Interviewer: A tyrosine on one of the target's helices offers both an aromatic face and a hydroxyl, beside a nonpolar patch that runs onto neighbouring strands. The target is an AsnC family transcriptional regulator from Bacteroidota, or possibly one domain of it.

Its sequence is: MNNIMLDSIDIKLLNALQQDARLTNRELAEILNLSTTPVYERIKKLEKKGIIKSYVALLDASKVDKNLVAITQVKLDIHSKKLIEAFNKKIKTFDEVMECYHTSGDADFILKIMVSDLEDYYRFIMEKLTQTTDVAHINTSFVLNEIKYTTAIQL

The starting design, an 83-residue minibinder, is: STLPEKLEALYQKAQKMTKEEKEALADEYVAQAKASKDPAEREELIGKIFVLALVLFKKGHYYASAKVLNKHIALVLMFKKEQ

Structure prediction before any mutation:
């Protein structure tokens, strides 16, 4: 993809939007020292190219009764392509799973799980996670403190 | 409370136990569950181990709670494999 280049204006625009996506075209134009038409056109181009993939609100989990976060390591009994694909498909259906990564370490998968309390976590493990095919081992680590979380990619 | 009567009694007893006493009791229940061939007894012991992990968590003993919970989950997975 040698033709996907961000110029300095694109970088400033993306950095501003990553900090506050509610900025209007007029506000962005003022920051960039441009009129609103080229700002609008640049945003639409970045969206069409998939460089800006979505706009979302970020919630404070504790204010919506999501008070337990766990990092859960999963190991499968058998590492076949078919079984990994089945696990991936099933994991995508679980609303409790915020993130799931297939990793090359001692665990096969690392999950970020967000629930209201330990009873809900236990229920998720017993009714959903352990009912997926071929789970051999689960290790739970409770997140005691969120030291840093950002969606902004430094450009 | 929504816990079965036996588990509610353990829950209340565990409130008065030290962290170390809860950990030792959980280890005892794990050993008993591994030795048991009775599915009803296994299910009861699994519930008791979870209650201890729950009380440890509510008391702020998060490392001990995670350790007991992980032993509980390992036991459940072991029993599932035997079926």
């Amino acid at each position: 993809m040698n033709n996907i280049m961000l110029d300095s204006i694109d970088i400033k625009l993306l950095n501003a939007l990553q900090q506050d996506a509610r900025l209007t075209n007029r506000e962005l134009a003022e920051i960039l020292n441009l009129s609103t038409t080229p700002v609008y056109e640049r945003i639409k181009k970045l969206e069409k190219k998939g460089i800006i993939k979505s706009y979302v609100a970020l919630l404070d989990a504790s204010k919506v009764d999501k008070n337990l976060v766990a990092i859960t390591q999963v190991k499968l009994d058998i590492h076949s392509k078919k079984l990994i694909e089945a696990f991936n498909k099933k994991i995508k259906t679980f609303d409790e799973v915020m993130e799931c990564y297939h990793t090359s370490g001692d665990a096969d998968f690392i999950l970020k799980i967000m629930v209201s309390d330990l009873e809900d976590y236990y229920r998720f493990i017993m009714e959903k996670l352990t009912q997926t095919t071929d789970v051999a081992h689960i290790n739970t680590s409770f997140v005691l403190n969120e030291i840093k979380y950002t969606t902004a990619i430094q450009l | 409370s929504t816990l079965p009567e036996k588990l509610e009694a353990l829950y209340q007893k565990a409130q008065k136990m030290t962290k170390e006493e809860k950990e030792a009791l959980a280890d005892e229940y794990v050993a008993q569950a591994k030795a048991s061939k009775d599915p009803a007894e296994r299910e009861e012991l699994i519930g008791k181990i979870f209650v201890l992990a729950l009380v440890l968590f509510k008391k702020g003993h998060y490392y001990a709670s995670a350790k007991v919970l992980n032993k509980h989950i390992a036991l459940v997975l072991m029993f599932k494999k035997e079926q």

Designer: That tyrosine is the target's Tyr122, and the binder meets the site with helices 3 and 4. All structures and binding effects here are computed, not measured. Each round is compared with the reference, the best design so far.

Interviewer: Tell me whether the binder's Ala35Lys variant gains or loses affinity.

Designer: Neither; predicted affinity is about unchanged. This position on helix 2 makes no steady contact with the target as either alanine or lysine.

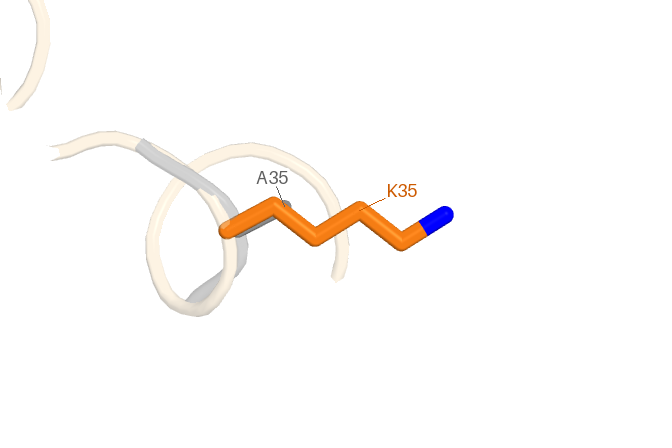
Ala35Lys, with the old side chain gray and the new one orange; target residues, blue in close-ups, are too distant to appear. In every panel, a dashed line is a polar contact in that particular model; a bond that most other predictions lack is treated as absent in the text.

Interviewer: What happens to binding with Phe50Tyr/Ala66Gln?

Designer: It is predicted to stay level. On helix 3, Phe50 lies against the target's Leu118, Glu119 and Tyr122, while tyrosine keeps only Tyr122. On helix 4, glutamine retains Ala66's contact with target Phe142, reaches Ser141 and hydrogen-bonds to the Thr140 backbone. The extra bond brings no net benefit in this pair.

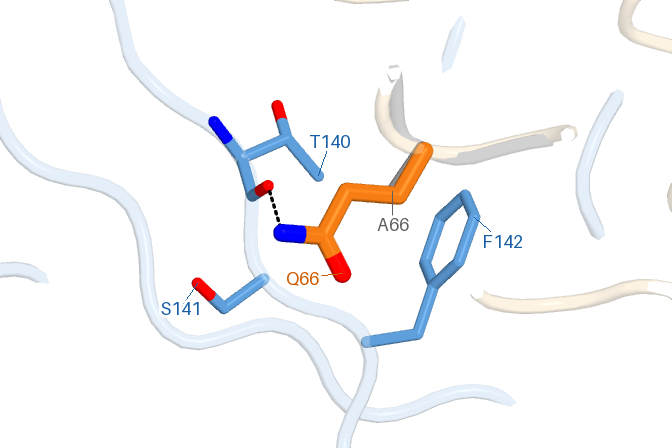
Ala66Gln with target Thr140, Ser141 and Phe142.

Interviewer: What's the binding outcome of Leu77Met/Lys80Phe?

Designer: A predicted reduction. Further along helix 4, methionine keeps most of Leu77's neighbours, trading target His137 for Ala136. Phenylalanine cannot make Lys80's hydrogen bond to the target's Thr130 backbone and finds no steady contact. Binder Phe50 also leaves Leu118, so the cost is hard to assign.

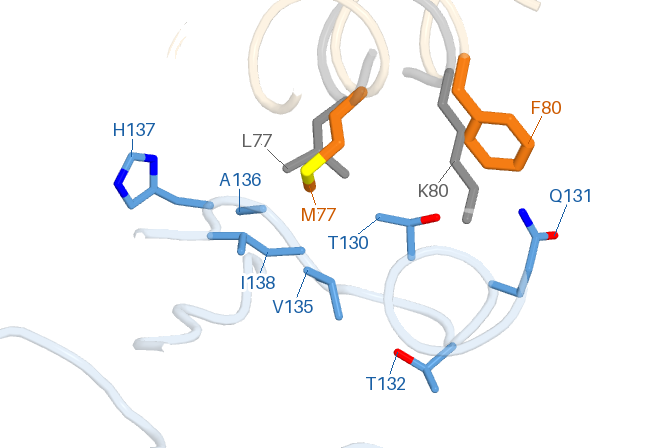
Leu77Met/Lys80Phe with target Thr130, Val135, Ala136, His137 and Ile138.

Interviewer: Quick check on Tyr62Phe: gain, loss, or wash?

Designer: A wash, as modelled. Either ring rests on Leu144 in a target loop, so this helix 4 position appears not to need its hydroxyl.

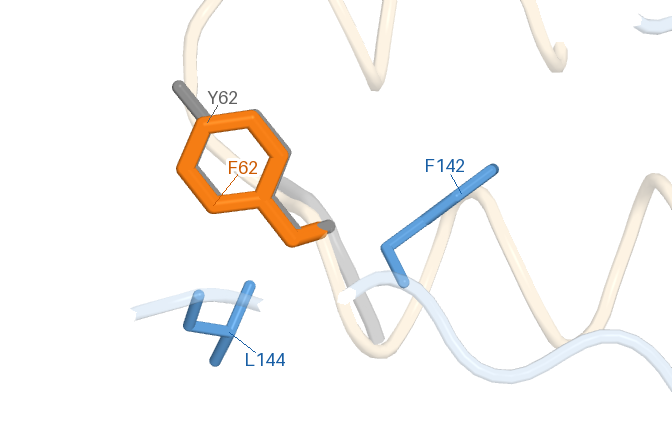
Tyr62Phe with target Phe142 and Leu144.

Interviewer: Does Leu77Ile/Lys80Glu gain or lose affinity?

Designer: Neither, by prediction. Leu77 touches the target's Thr130, Val135, His137 and Ile138, but isoleucine meets only Ala136. Glutamate loses the backbone bond and just grazes Thr130 and Gln131, while binder Ile73 picks up Met126. Losing Lys80's bond therefore seems insufficient to explain the earlier drop.

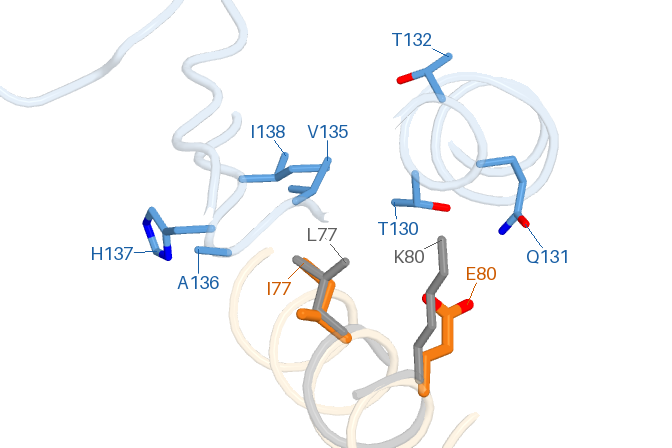
Leu77Ile/Lys80Glu with target Thr130, Gln131 and Val135 through Ile138.

Interviewer: What happens when the binder carries Asn70Tyr/Val76Thr?

Designer: Predicted binding deteriorates sharply. In helix 4, Asn70's amide hydrogen-bonds to target Asn139 and the Thr140 backbone, which suits an exposed strand edge. Tyrosine leans on Ile138 and Asn139 without either bond. Threonine keeps Val76's contact with target Met126, though it is more polar. I suspect the lost bonds, but neither swap is tested alone.

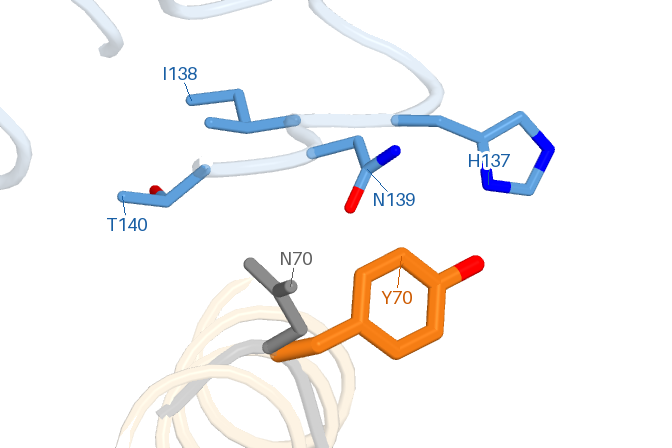
Asn70Tyr with target His137, Ile138, Asn139 and Thr140.

Interviewer: What's the outcome of Val30Ile/Ala53Ser?

Designer: A predicted improvement, and this becomes the reference. Position 30 on helix 2 has no steady target contact before or after, and position 53 on helix 3 only brushes target Leu118 either way. These contacts don't explain the gain, and neither swap can take sole credit.

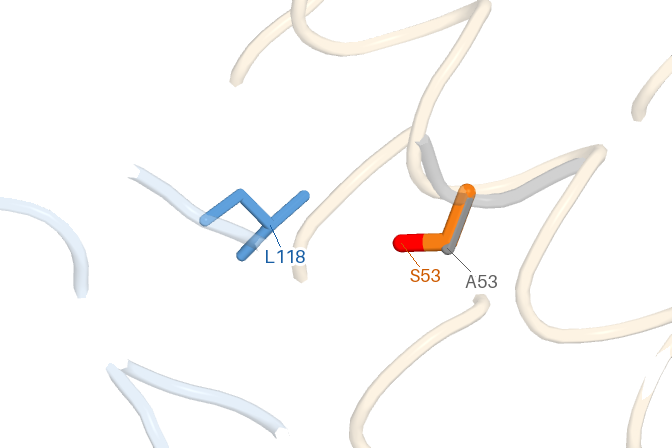
Ala53Ser with target Leu118.

Interviewer: Phe57Val/Ile73Tyr: gain, loss, or wash?

Designer: A large predicted loss. Phe57 on helix 3 spans the target's Leu68, Leu118 and Phe142, whereas valine reaches only Leu118. Tyrosine keeps Ile73's contacts with target Ile125 and Ile138 and adds Met126, but binder Leu69 comes away from Tyr121 and Thr140. Shrinking one nonpolar side chain while enlarging another may upset the fit.

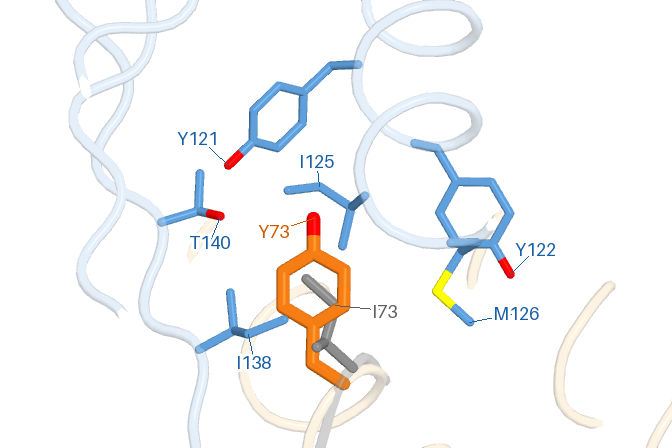
Ile73Tyr with target Tyr121, Tyr122, Ile125, Met126, Ile138 and Thr140.

Interviewer: Tell me whether Ser53Gly gains or loses affinity.

Designer: It loses affinity in the prediction. Both residues barely reach target Leu118, but binder Phe50 now loses its contact there. Glycine's flexibility may loosen helix 3 in a way that alanine and serine don't.

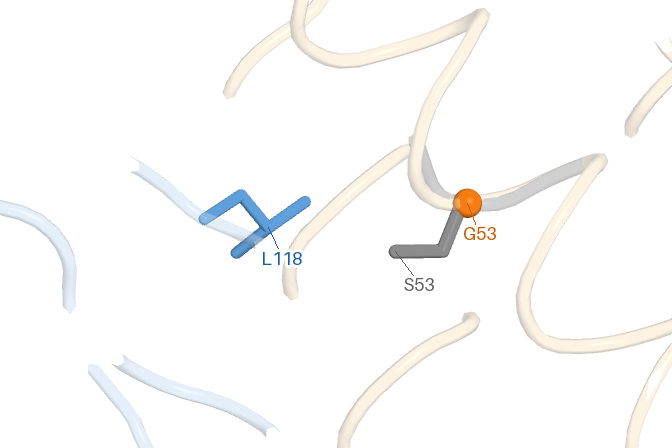
Ser53Gly with target Leu118.

Interviewer: What happens with Tyr62Phe on the current reference?

Designer: Modelled binding stays level again. The ring still sits against target Leu144, with or without the hydroxyl.

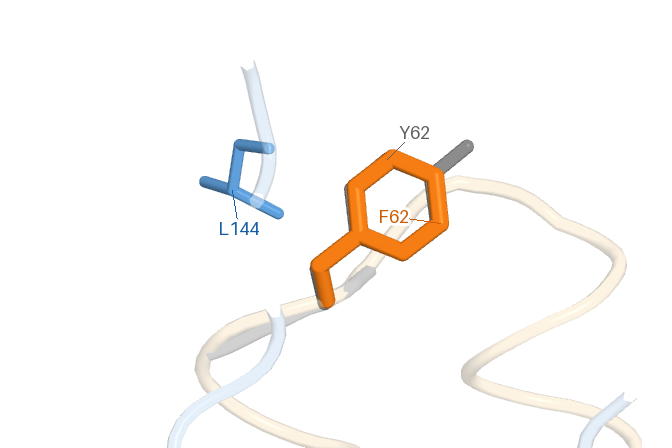
Tyr62Phe with target Leu144.

Interviewer: What's the binding outcome of Ser65Thr/Leu69Asn?

Designer: A steep predicted reduction, with no reliable placement on the target, so new contacts can't be read. In the reference's helix 4, Ser65 skims target Leu118 and Phe142, while Leu69 nestles against Tyr121, Thr140 and Phe142. A polar amide plausibly suits that largely nonpolar spot poorly, though the threonine may contribute.

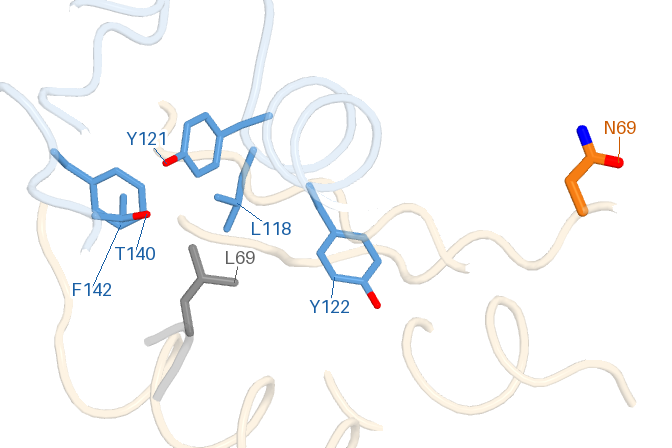
Leu69Asn, with the variant laid onto the earlier design's pose, beside target Leu118, Tyr121, Tyr122, Thr140 and Phe142.

Interviewer: Quick check on Phe57Asp: gain, loss, or wash?

Designer: A heavy computed loss. Like valine, aspartate keeps target Leu118 but gives up Leu68 and Phe142, and binder Leu69 again leaves Thr140. This swap stands alone, which suggests the patch needs a large nonpolar side chain. Placing a charge there probably adds to the cost.

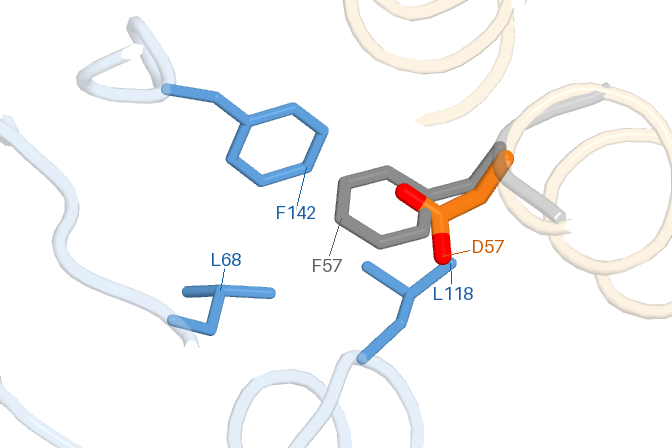
Phe57Asp with target Leu68, Leu118 and Phe142.

Interviewer: Does Leu69Ala gain or lose affinity?

Designer: It is predicted to lose affinity. Alanine touches only target Tyr122, giving up Tyr121, Thr140 and Phe142. Binder Ser53 and Asn70 gain hydrogen bonds, but His72 loses one to Tyr122 and Phe50 leaves Leu118. Leucine's nonpolar bulk appears to matter, consistent with the asparagine round.

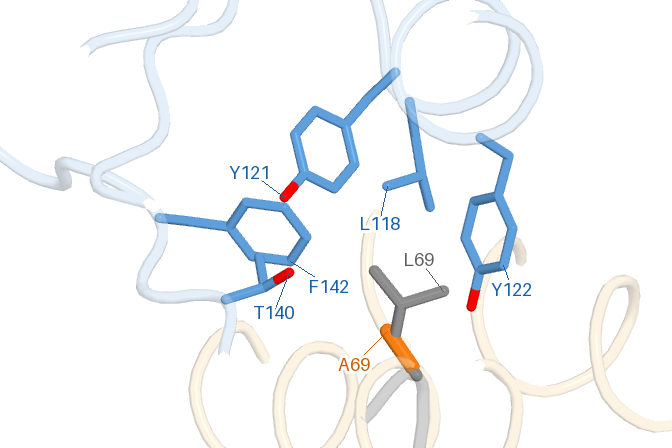
Leu69Ala with target Leu118, Tyr121, Tyr122, Thr140 and Phe142.

Interviewer: What happens to binding with Tyr62Met?

Designer: It is expected to stay level. Methionine keeps target Leu144 and also reaches Phe142, so a flexible nonpolar chain seems to serve as well as a ring.

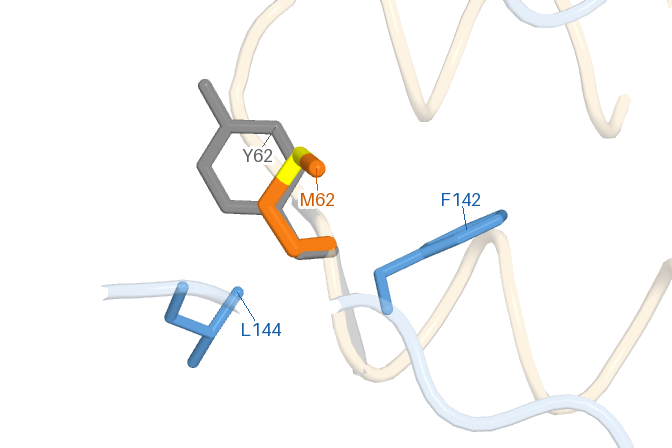
Tyr62Met with target Phe142 and Leu144.

Interviewer: What's the outcome of Val76Leu?

Designer: No meaningful shift is predicted. The longer side chain keeps target Met126 and extends to Tyr122. There seems to be room for it, but no reward for filling that room.

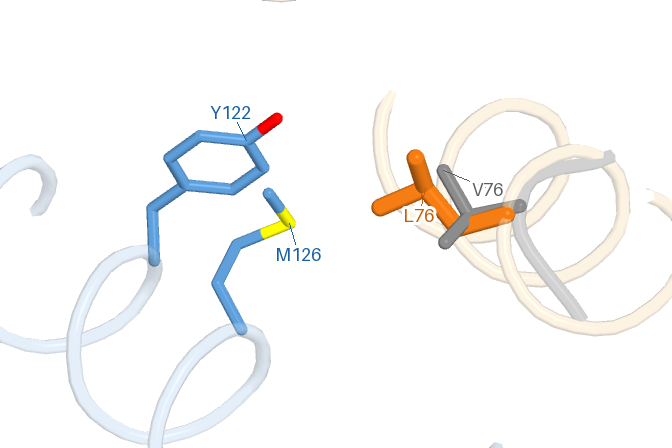
Val76Leu with target Tyr122 and Met126.

Interviewer: His72Asp: gain, loss, or wash?

Designer: A predicted gain, and it becomes the reference. Both residues at this helix 4 position touch target Tyr122 and hydrogen-bond to it. A carboxylate may accept that bond more strongly, and its smaller size may let the helix settle closer, since binder Leu69 now reaches Tyr122 and Val76 reaches Thr130. Both explanations are inferences.

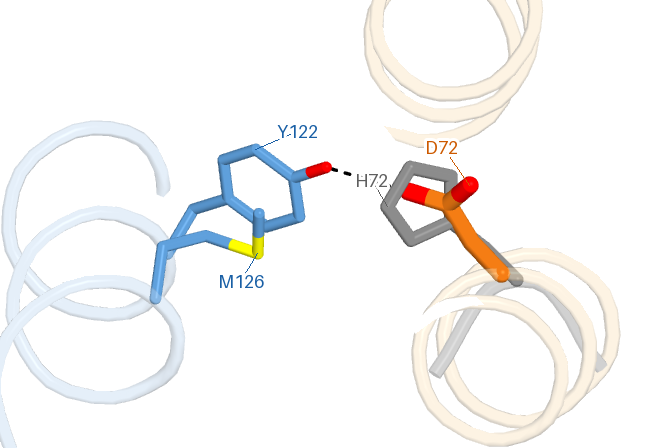
His72Asp with target Tyr122 and Met126.

Interviewer: Tell me whether Phe50Tyr alone gains or loses affinity.

Designer: Neither; computed affinity hardly moves. Tyrosine again keeps target Tyr122 while dropping Leu118 and Glu119, so those two contacts look dispensable when a ring remains.

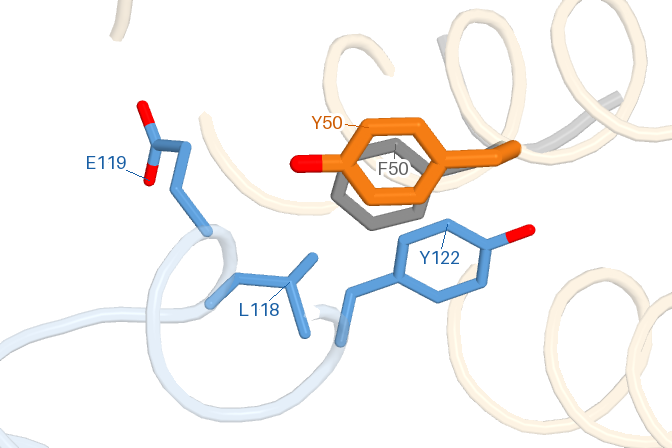
Phe50Tyr with target Leu118, Glu119 and Tyr122.

Interviewer: What happens when the binder carries Phe50Thr/Tyr62Ile?

Designer: Predicted binding deteriorates. Threonine keeps only target Tyr122, as tyrosine did, but offers far less surface. Isoleucine touches Phe142 and Leu144, like the tolerated methionine. Binder Ser53 and Leu54 gain contact with Tyr122, while Leu69 leaves Phe142. The missing ring at position 50 is the likelier cause, though the swaps aren't separated.

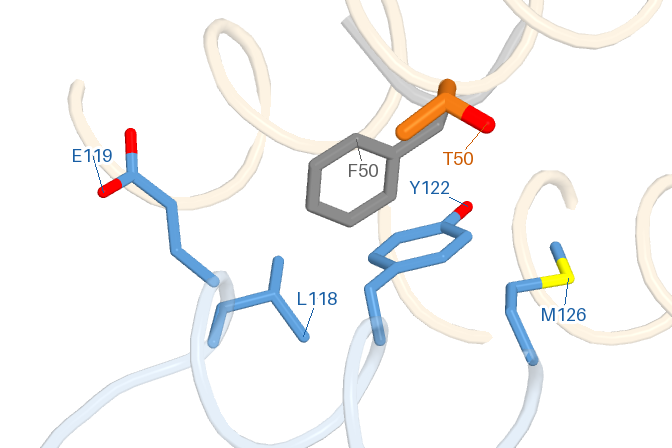
Phe50Thr with target Leu118, Glu119, Tyr122 and Met126.

Interviewer: Which design is best overall?

Designer: The one carrying Val30Ile/Ala53Ser/His72Asp. It is predicted to bind far better than the start, with a confidently modelled interface.

Its sequence is: STLPEKLEALYQKAQKMTKEEKEALADEYIAQAKASKDPAEREELIGKIFVLSLVLFKKGHYYASAKVLNKDIALVLMFKKEQ

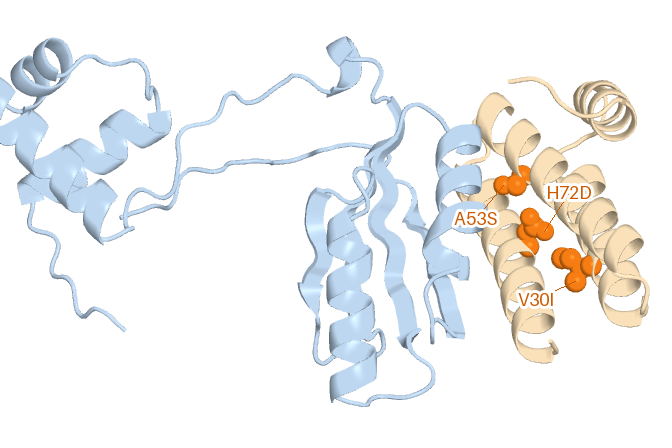
The final complex, with the target pale blue, the binder pale orange and the side chains that differ from the start as orange spheres.

Interviewer: So what does this target want from a binder?

Designer: The predictions favor a nonpolar core with well-placed polar partners. The binder's Phe57 should stay large and nonpolar against target Leu68, Leu118 and Phe142, and Leu69 should keep its bulk against Tyr121, Tyr122, Thr140 and Phe142. An aromatic ring at binder position 50 appears to suit Tyr122, while Ile73 covers the target's Ile125 and Ile138.

For polar contacts, they favor the binder's Asp72 bonding to Tyr122 and, less certainly, Asn70 bonding to Asn139 and the Thr140 backbone. Ile30 and Ser53 are favored as a pair. Binder position 62 accepts tyrosine, phenylalanine or methionine, position 76 accepts valine or leucine, and positions 77 and 80 tolerate some combinations but not others.

They argue against small or polar residues at binder positions 57 and 69 and glycine at 53. Tyrosine at 70 or 73 also deserves caution, though each appears only alongside another swap.